# Mutations in a minibinder against pimeloyl-[acyl-carrier protein] methyl ester esterase

The target was pimeloyl-[acyl-carrier protein] methyl ester esterase from Acinetobacter.

Target sequence: MGVLPLQPLAHELQQQGHRVSIYDIFDPDQIPTALIHEALNANVLVGWSLGGQLAVTLSAYLLTRDQQVRPVITLASNPCFVASSHWPHAMPVQAFDQFQQQYLIHSDATLKQFYFNICRGDKNAKIQWQTLLKGVFKPNEPLYVQGLQWLKQLDVLEALKKIPSHHIFAAHDQLVPMTAVHALQQQYSCEVIQGVSHSFPVFYAKMTAERIQNYLQQQ

Starting binder sequence: MRANRMSPEDKAALRRLIAAHRAGGDERDLAIASFLEQFLDMFDDIDDDDTEENRAFFETNAEQLGEFGQDPRVSESIREFVEEFMRRRRAAA

Predicted complex (target, then binder):
Amino acid sequence: MGVLPLQPLAHELQQQGHRVSIYDIFDPDQIPTALIHEALNANVLVGWSLGGQLAVTLSAYLLTRDQQVRPVITLASNPCFVASSHWPHAMPVQAFDQFQQQYLIHSDATLKQFYFNICRGDKNAKIQWQTLLKGVFKPNEPLYVQGLQWLKQLDVLEALKKIPSHHIFAAHDQLVPMTAVHALQQQYSCEVIQGVSHSFPVFYAKMTAERIQNYLQQQ
Amino acid sequence: MRANRMSPEDKAALRRLIAAHRAGGDERDLAIASFLEQFLDMFDDIDDDDTEENRAFFETNAEQLGEFGQDPRVSESIREFVEEFMRRRRAAA
């Protein structure tokens, strides 16, 4: 998940008076020292998709370092993106394994199809897709292979129990099923945006920033 | 007039390729079948309107399918399908 697509969201949050730092996805077992130093001074962590799982991981880590709780806001995320017996509300294992094999066979075409599925469900999905392909597509990026492994492996359900969180979902998300939303809303603060897809943090930056701000004003 | 759509013939040929790869049963064949299914899905996502948006969407998908057909790891049948599809696409332009 590249960082550049979130620059408009960062800008909107800055316009609201927030000091914002954006970081790319990172190895949850070897959190970069520079990121730790910046995040120790943060009041809230925000993450999109895989970045939501990583934000929860980081907040839980920081809690062990300084005993300070940092709320996490997730955008179109799932505590576990690959289904298991304890969390069936995700992509089936066989479907994920097929996607990984597709990527190994022809990484560029698979990634482009993945980018469409990020946008799919939004009435503007075709335009959004062209925008992603022109602006953020990077063929043969090694970080994508690592990101797929982290999507398969990460399960942040236990970490979430330790941390205040708010979860913002898209009603037409092709990557996060509504069954995950229903399961999470039983224990956590959640909201669902109508008429948008997994892509909403990229293409609806002002609205996304407003929803983040609304939550933060409630504490 | 329909340069921005996959023909019924091409869709039928693609469905036959998908079925053949599913019947093969190994992980590579199944991954190829799934990839082709997604192409068919995306081509079916084009409405009937001849708009610049729909032409761009079709063009992008057609280019991806063409690139997929150039991969040395795809079967001869896929390569043949892609070559004929690209030929028809150029003729329709």
């Amino acid at each position: 998940m590249g960082v550049l697509p979130l620059q408009p969201l960062a800008h909107e949050l800055q316009q609201q008076g927030h000091r914002v730092s954006i970081y790319d996805i990172f190895d949850p077992d070897q959190i970069p020292t520079a990121l730790i130093h910046e995040a120790l001074n943060a009041n809230v962590l925000v993450g999109w998709s895989l970045g939501g799982q990583l934000a929860v991981t980081l907040s839980a880590y920081l809690l062990t370092r300084d005993q300070q709780v940092r709320p996490v806001i997730t955008l179109a995320s799932n505590p576990c993106f690959v289904a298991s017996s304890h969390w069936p509300h995700a992509m089936p294992v066989q479907a994920f394994d097929q996607f990984q094999q597709q990527y190994l066979i022809h990484s560029d075409a698979t990634l482009k199809q993945f980018y469409f599925n990020i946008c799919r469900g939004d009435k503007n999905a075709k335009i959004q897709w062209q925008t992603l392909l022109k602006g953020v597509f990077k063929p043969n990026e090694p970080l994508y292979v690592q990101g797929l492994q982290w999507l398969k492996q990460l399960d942040v359900l236990e970490a979430l129990k330790k941390i205040p969180s708010h979860h913002i979902f898209a009603a037409h998300d092709q990557l996060v099923p509504m069954t995950a939303v229903h399961a999470l809303q039983q224990q956590y603060s959640c909201e669902v945006i109508q008429g948008v897809s997994h892509s909403f943090p990229v293409f609806y930056a002002k609205m996304t920033a407003e929803r983040i701000q609304n939550y933060l004003q409630q504490q | 007039m329909r340069a921005n759509r996959m023909s019924p013939e091409d869709k039928a040929a693609l469905r036959r390729l998908i079925a053949a790869h599913r019947a093969g049963g190994d992980e590579r064949d199944l991954a190829i079948a799934s990839f082709l299914e997604q192409f068919l899905d995306m081509f079916d996502d084009i409405d009937d309107d001849d708009t610049e948006e729909n032409r761009a969407f079709f063009e992008t998908n057609a280019e991806q399918l063409g690139e997929f057909g150039q991969d040395p790891r795809v079967s001869e049948s896929i390569r043949e399908f892609v070559e004929e599809f690209m030929r028809r696409r150029r003729a329709a332009a």

All structures and effects on binding were computational predictions, with nothing measured experimentally.

## Trial 1: I to L at position 32

Binder I32, on helix 2, had no consistent contact with the target. When leucine was introduced into the parent (the best design so far), predicted binding was greatly weakened. The variant could not be placed reliably, and the contacts offered no explanation.

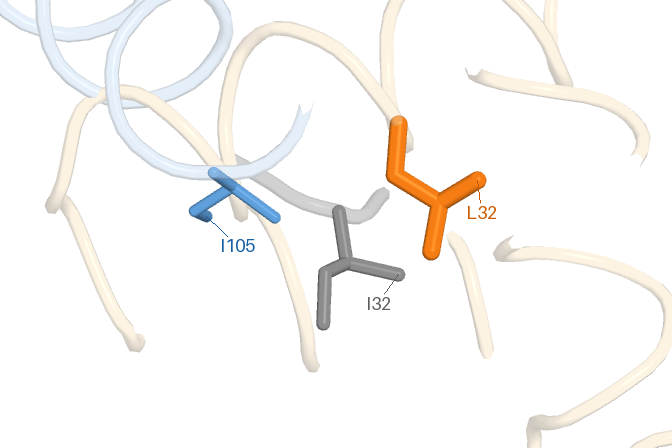
I to L at position 32, overlaid on the parent's pose, with the old side chain gray, the new one orange and target I105 blue. Only one of the repeated predictions is pictured each time, with dashes for its possible hydrogen bonds; the text follows the consensus of the predictions, so the two can differ.

## Trial 2: F to L at position 35

Binder F35 lay against target Q102, A109 and Q113, with a backbone hydrogen bond to Q113. The predicted outcome for leucine, compared with the parent, was a large loss. No dependable pose emerged, perhaps because leucine could not cover this patch as the flat ring had.

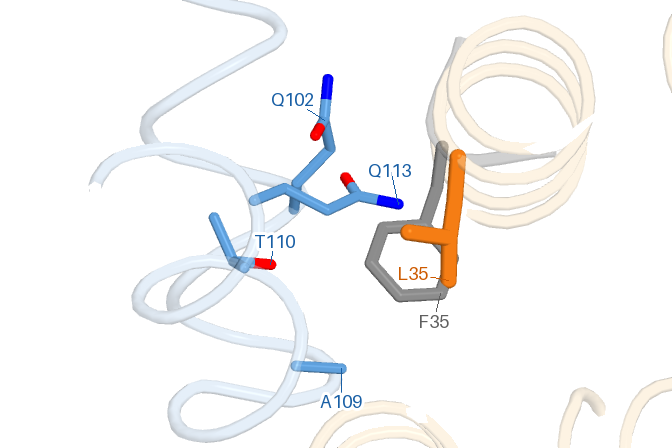
F to L at position 35, overlaid on the parent's pose beside target Q102, A109, T110 and Q113.

## Trial 3: T to E at position 60

Binder T60, on helix 3, touched target W129 and hydrogen-bonded to Q130. Predicted affinity for the glutamate variant went down sharply. Its placement was uncertain, but a longer, charged side chain probably fitted poorly beside the tryptophan.

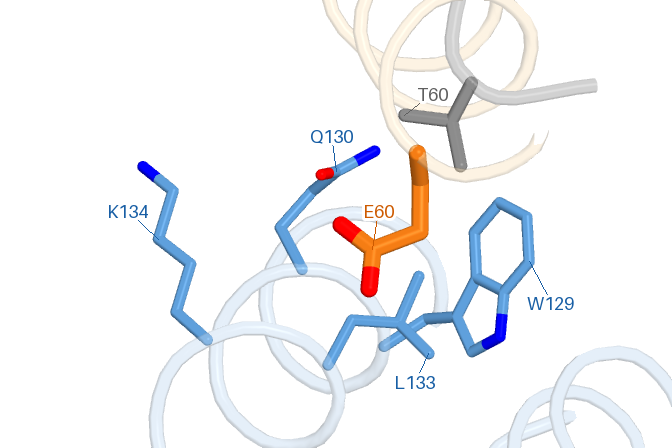
T to E at position 60, overlaid on the parent's pose beside target W129, Q130, L133 and K134.

## Trial 4: F to S at position 35 and E to L at position 53

Binder F35 covered target Q102, A109 and Q113, while E53 on helix 3 met target K126 and I127. Where both mutations were made, modelled affinity fell steeply. No convincing complex formed. Losing the ring was a plausible cause, although the two effects could not be separated.

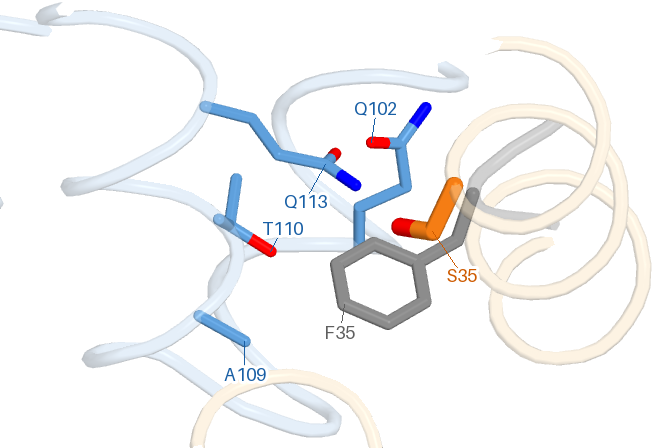
F to S at position 35, overlaid on the parent's pose beside target Q102, A109, T110 and Q113.

## Trial 5: F to Q at position 68 and R to E at position 73

Binder F68, on helix 3, rested on target H106. The binder's loop residue R73 touched target I105 and hydrogen-bonded to its backbone. When both mutations entered the parent, predicted binding was much weaker, with no reliable pose. Either could have been responsible, since glutamine lacked the ring and glutamate could not replace arginine as a hydrogen-bond donor.

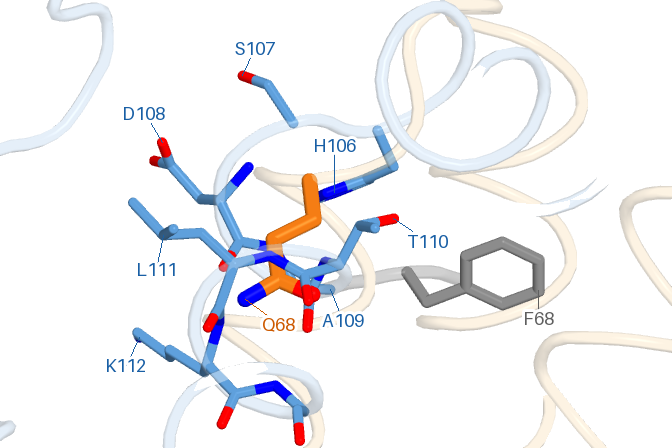
F to Q at position 68, overlaid on the parent's pose beside target H106 through Q113.

## Trial 6: A to E at position 56 and Q to I at position 64

On binder helix 3, A56 grazed target Q130, and Q64 lay against target K112 and W129. The predicted outcome for the pair was a gain, and this variant became the parent.

E56 contacted target Q130 and formed a salt bridge with K134, while I64 kept the old contacts and added target A109. Elsewhere, binder E53 gained a salt bridge to target K126, and binder Q38 left target Q113. Charge pairing, better nonpolar packing or both could have helped.

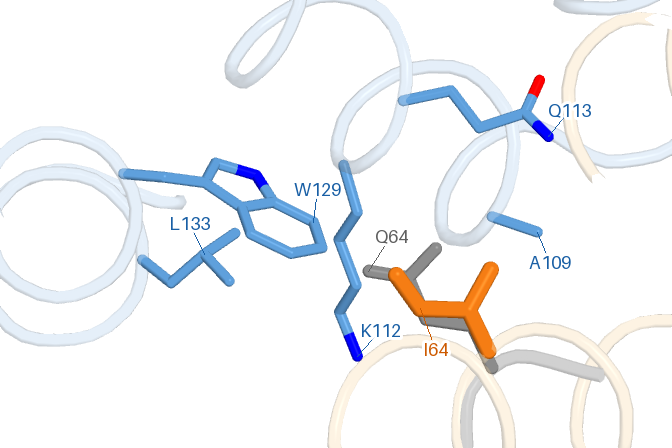
Q to I at position 64, with target A109, K112, Q113, W129 and L133.

## Trial 7: F to R at position 35

Binder F35 still sat against target Q102, A109 and Q113. Predicted affinity for the arginine variant dropped far below the parent's. R35 touched target Q102, T110 and Q113 and hydrogen-bonded to Q113, but missed A109. The bridge from binder E53 to target K126 also disappeared. Together with leucine and serine, this suggested a site suited to an aromatic ring.

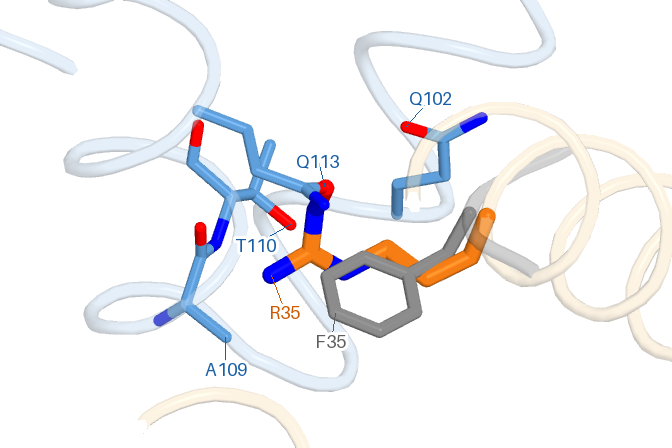
F to R at position 35, with target Q102, A109, T110 and Q113.

## Trial 8: D to M at position 45

Binder D45, on helix 2, touched target F116, formed a salt bridge with R120 and made a backbone hydrogen bond to K126. Where methionine replaced it, computed affinity climbed, and the mutation was carried forward.

M45 gave up the salt bridge but kept the other contacts. Binder Q38 and F39 settled against target Q113, while binder E53 lost its bridge to target K126. A nonpolar neighbour for target F116 was apparently worth more than the lost charge pairing.

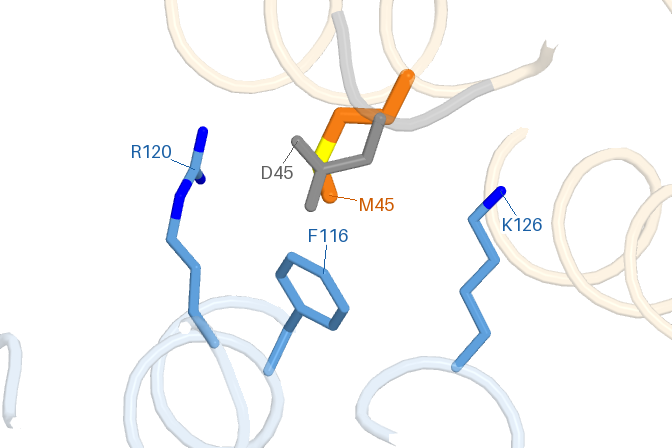
D to M at position 45, with target F116, R120 and K126.

## Trial 9: N to R at position 61

Binder N61, on helix 3, leaned on target W129. When arginine was introduced, predicted binding was severely weakened. R61 still reached the tryptophan, but helix 2 contacts around target Q113 rearranged, and binder M45 lost its backbone hydrogen bond to target K126. The larger residue may have disturbed the seating of both helices.

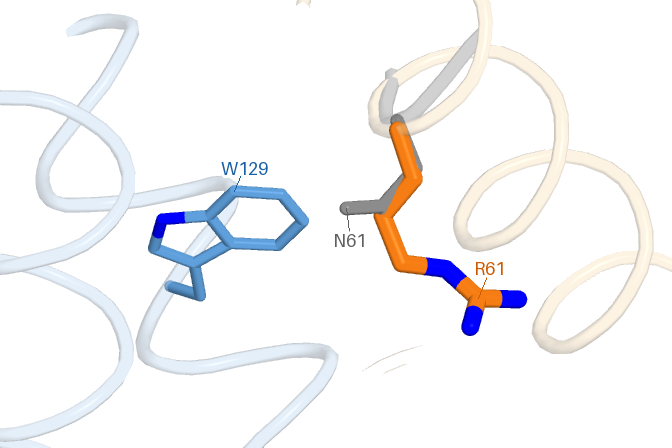
N to R at position 61, with target W129.

## Trial 10: E to I at position 53 and F to G at position 57

On binder helix 3, E53 touched target K126 and I127, and F57 nestled among target F116, K126 and W129. The computed outcome for the pair was a heavy loss, leaving no trustworthy pose. Glycine probably emptied the aromatic cluster and loosened the helix, though isoleucine may also have contributed.

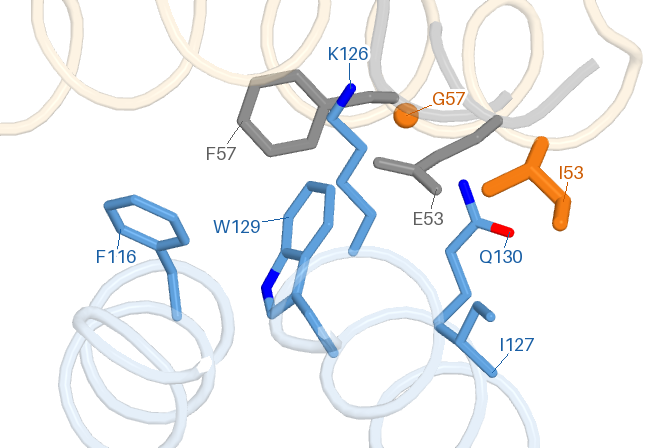
E to I at position 53 and F to G at position 57, overlaid on the parent's pose beside target F116, K126, I127, W129 and Q130.

## Trial 11: F to L at position 57

Here binder F57, with its contacts to target F116, K126 and W129, was changed alone. Predicted affinity for the leucine variant went down steeply. The binder adopted a different pose, with L57 touching only target W129. Hydrophobicity alone seemed insufficient without the ring's breadth.

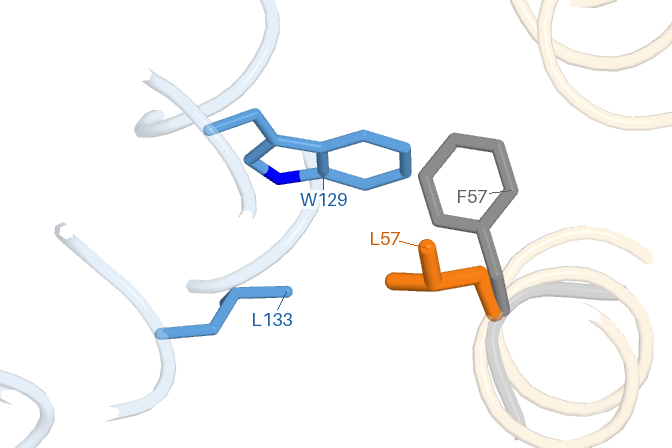
F to L at position 57, with the parent overlaid on the new pose beside target W129 and L133.

## Trial 12: E to M at position 53

Binder E53 lay against target K126 and I127. Where methionine took its place, expected affinity fell sharply. M53 kept target K126 but exchanged I127 for Q130, and binder A31 lost contact with target Q101. An acidic residue may have suited the nearby lysine even without a steady salt bridge, consistent with both double mutants that made this position nonpolar.

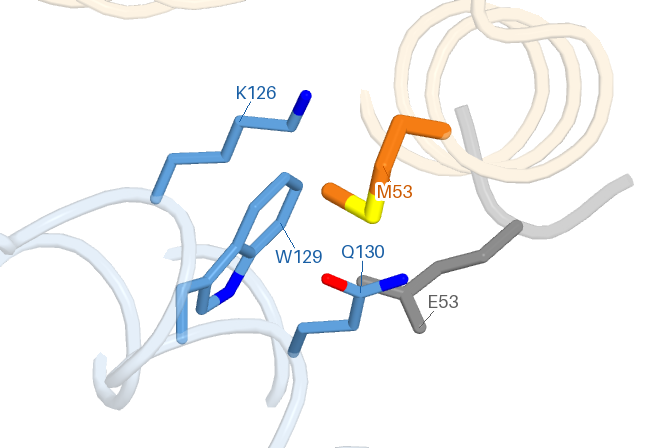
E to M at position 53, with the parent overlaid on the new pose beside target K126, W129 and Q130.

## Trial 13: I to L at position 32

In the current parent, binder I32 touched target I105. When leucine was introduced, predicted binding improved, and this variant became the parent. L32 met the same residue, while binder F39 lost contact with target Q113.

The same mutation had been very damaging in trial 1, when this position had no stable partner. Leucine's shape may have helped only after the intervening mutations had adjusted the interface, though the contacts did not establish why.

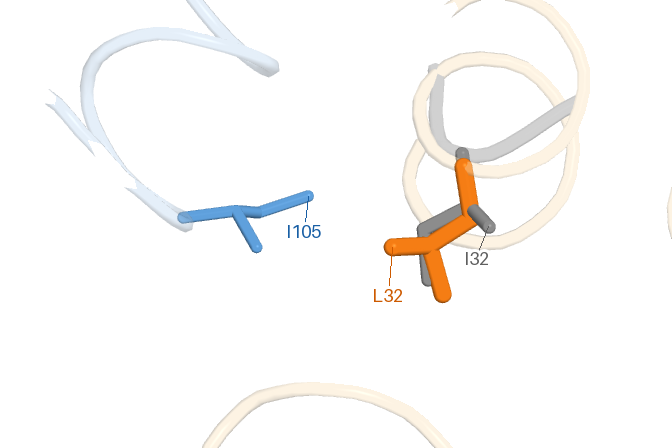
I to L at position 32, with target I105.

## Trial 14: E to Y at position 27

Binder E27, on helix 2, only brushed target Q101. The predicted outcome for tyrosine was a wash, and the parent was kept. Y27 lay against target Q101, and binder E56 gained a backbone hydrogen bond to target Q130. Lost contacts with target Q102, Q113 and W129 may have offset these additions.

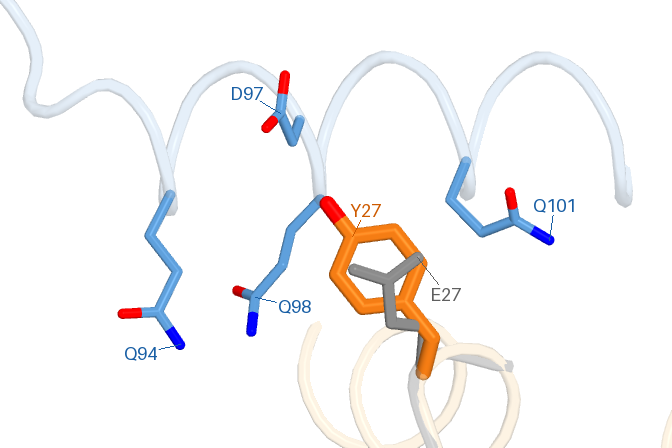
E to Y at position 27, with target Q94, D97, Q98 and Q101.

## Trial 15: E to L at position 56

Binder E56 formed a salt bridge with target K134. Where leucine replaced it, modelled affinity was essentially preserved, and the parent stayed. L56 lost the bridge and scarcely reached target Q130. The bridge therefore looked dispensable, hinting that binder I64 mattered more in trial 6, although that mutation was never tested alone.

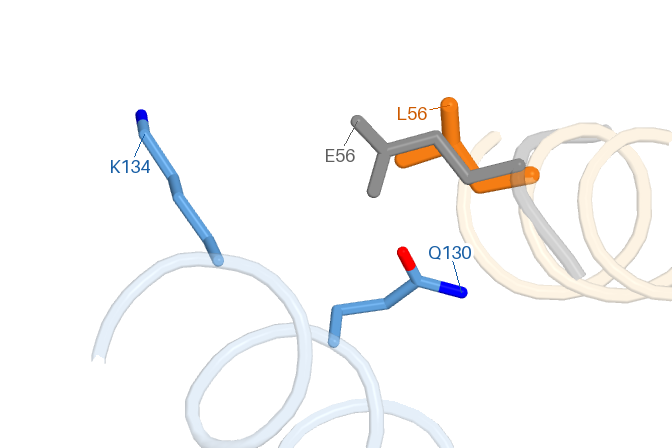
E to L at position 56, with target Q130 and K134.

## The final design and what the predictions favored

The best design came from trial 13: MRANRMSPEDKAALRRLIAAHRAGGDERDLALASFLEQFLDMFDMIDDDDTEENREFFETNAEILGEFGQDPRVSESIREFVEEFMRRRRAAA

It carried I to L at position 32, D to M at position 45, A to E at position 56 and Q to I at position 64. Its predicted binding was far better than the starting design's, and its interface was confidently modelled.

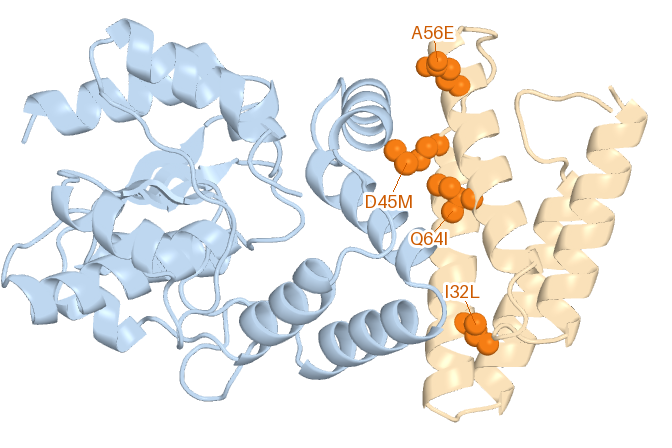
The final complex, with the target pale blue, the binder pale orange and side chains that differ from the start as orange spheres.

The predictions favored two aromatic anchors on the binder: F35 against the target patch from Q102 to Q113, and F57 among target F116, K126 and W129. Around these they favored nonpolar side chains, with methionine at 45, probably isoleucine at 64, and leucine at 32 once the other mutations were present. They also favored keeping the binder's acidic E53 and compact, polar T60 and N61, along with F68 and R73, which were tested only together. Positions 27 and 56 tolerated the replacements tried.

The changes to avoid, by these predictions, were removing either anchor ring, making position 53 nonpolar, and putting long, charged side chains at 60 or 61 beside target W129.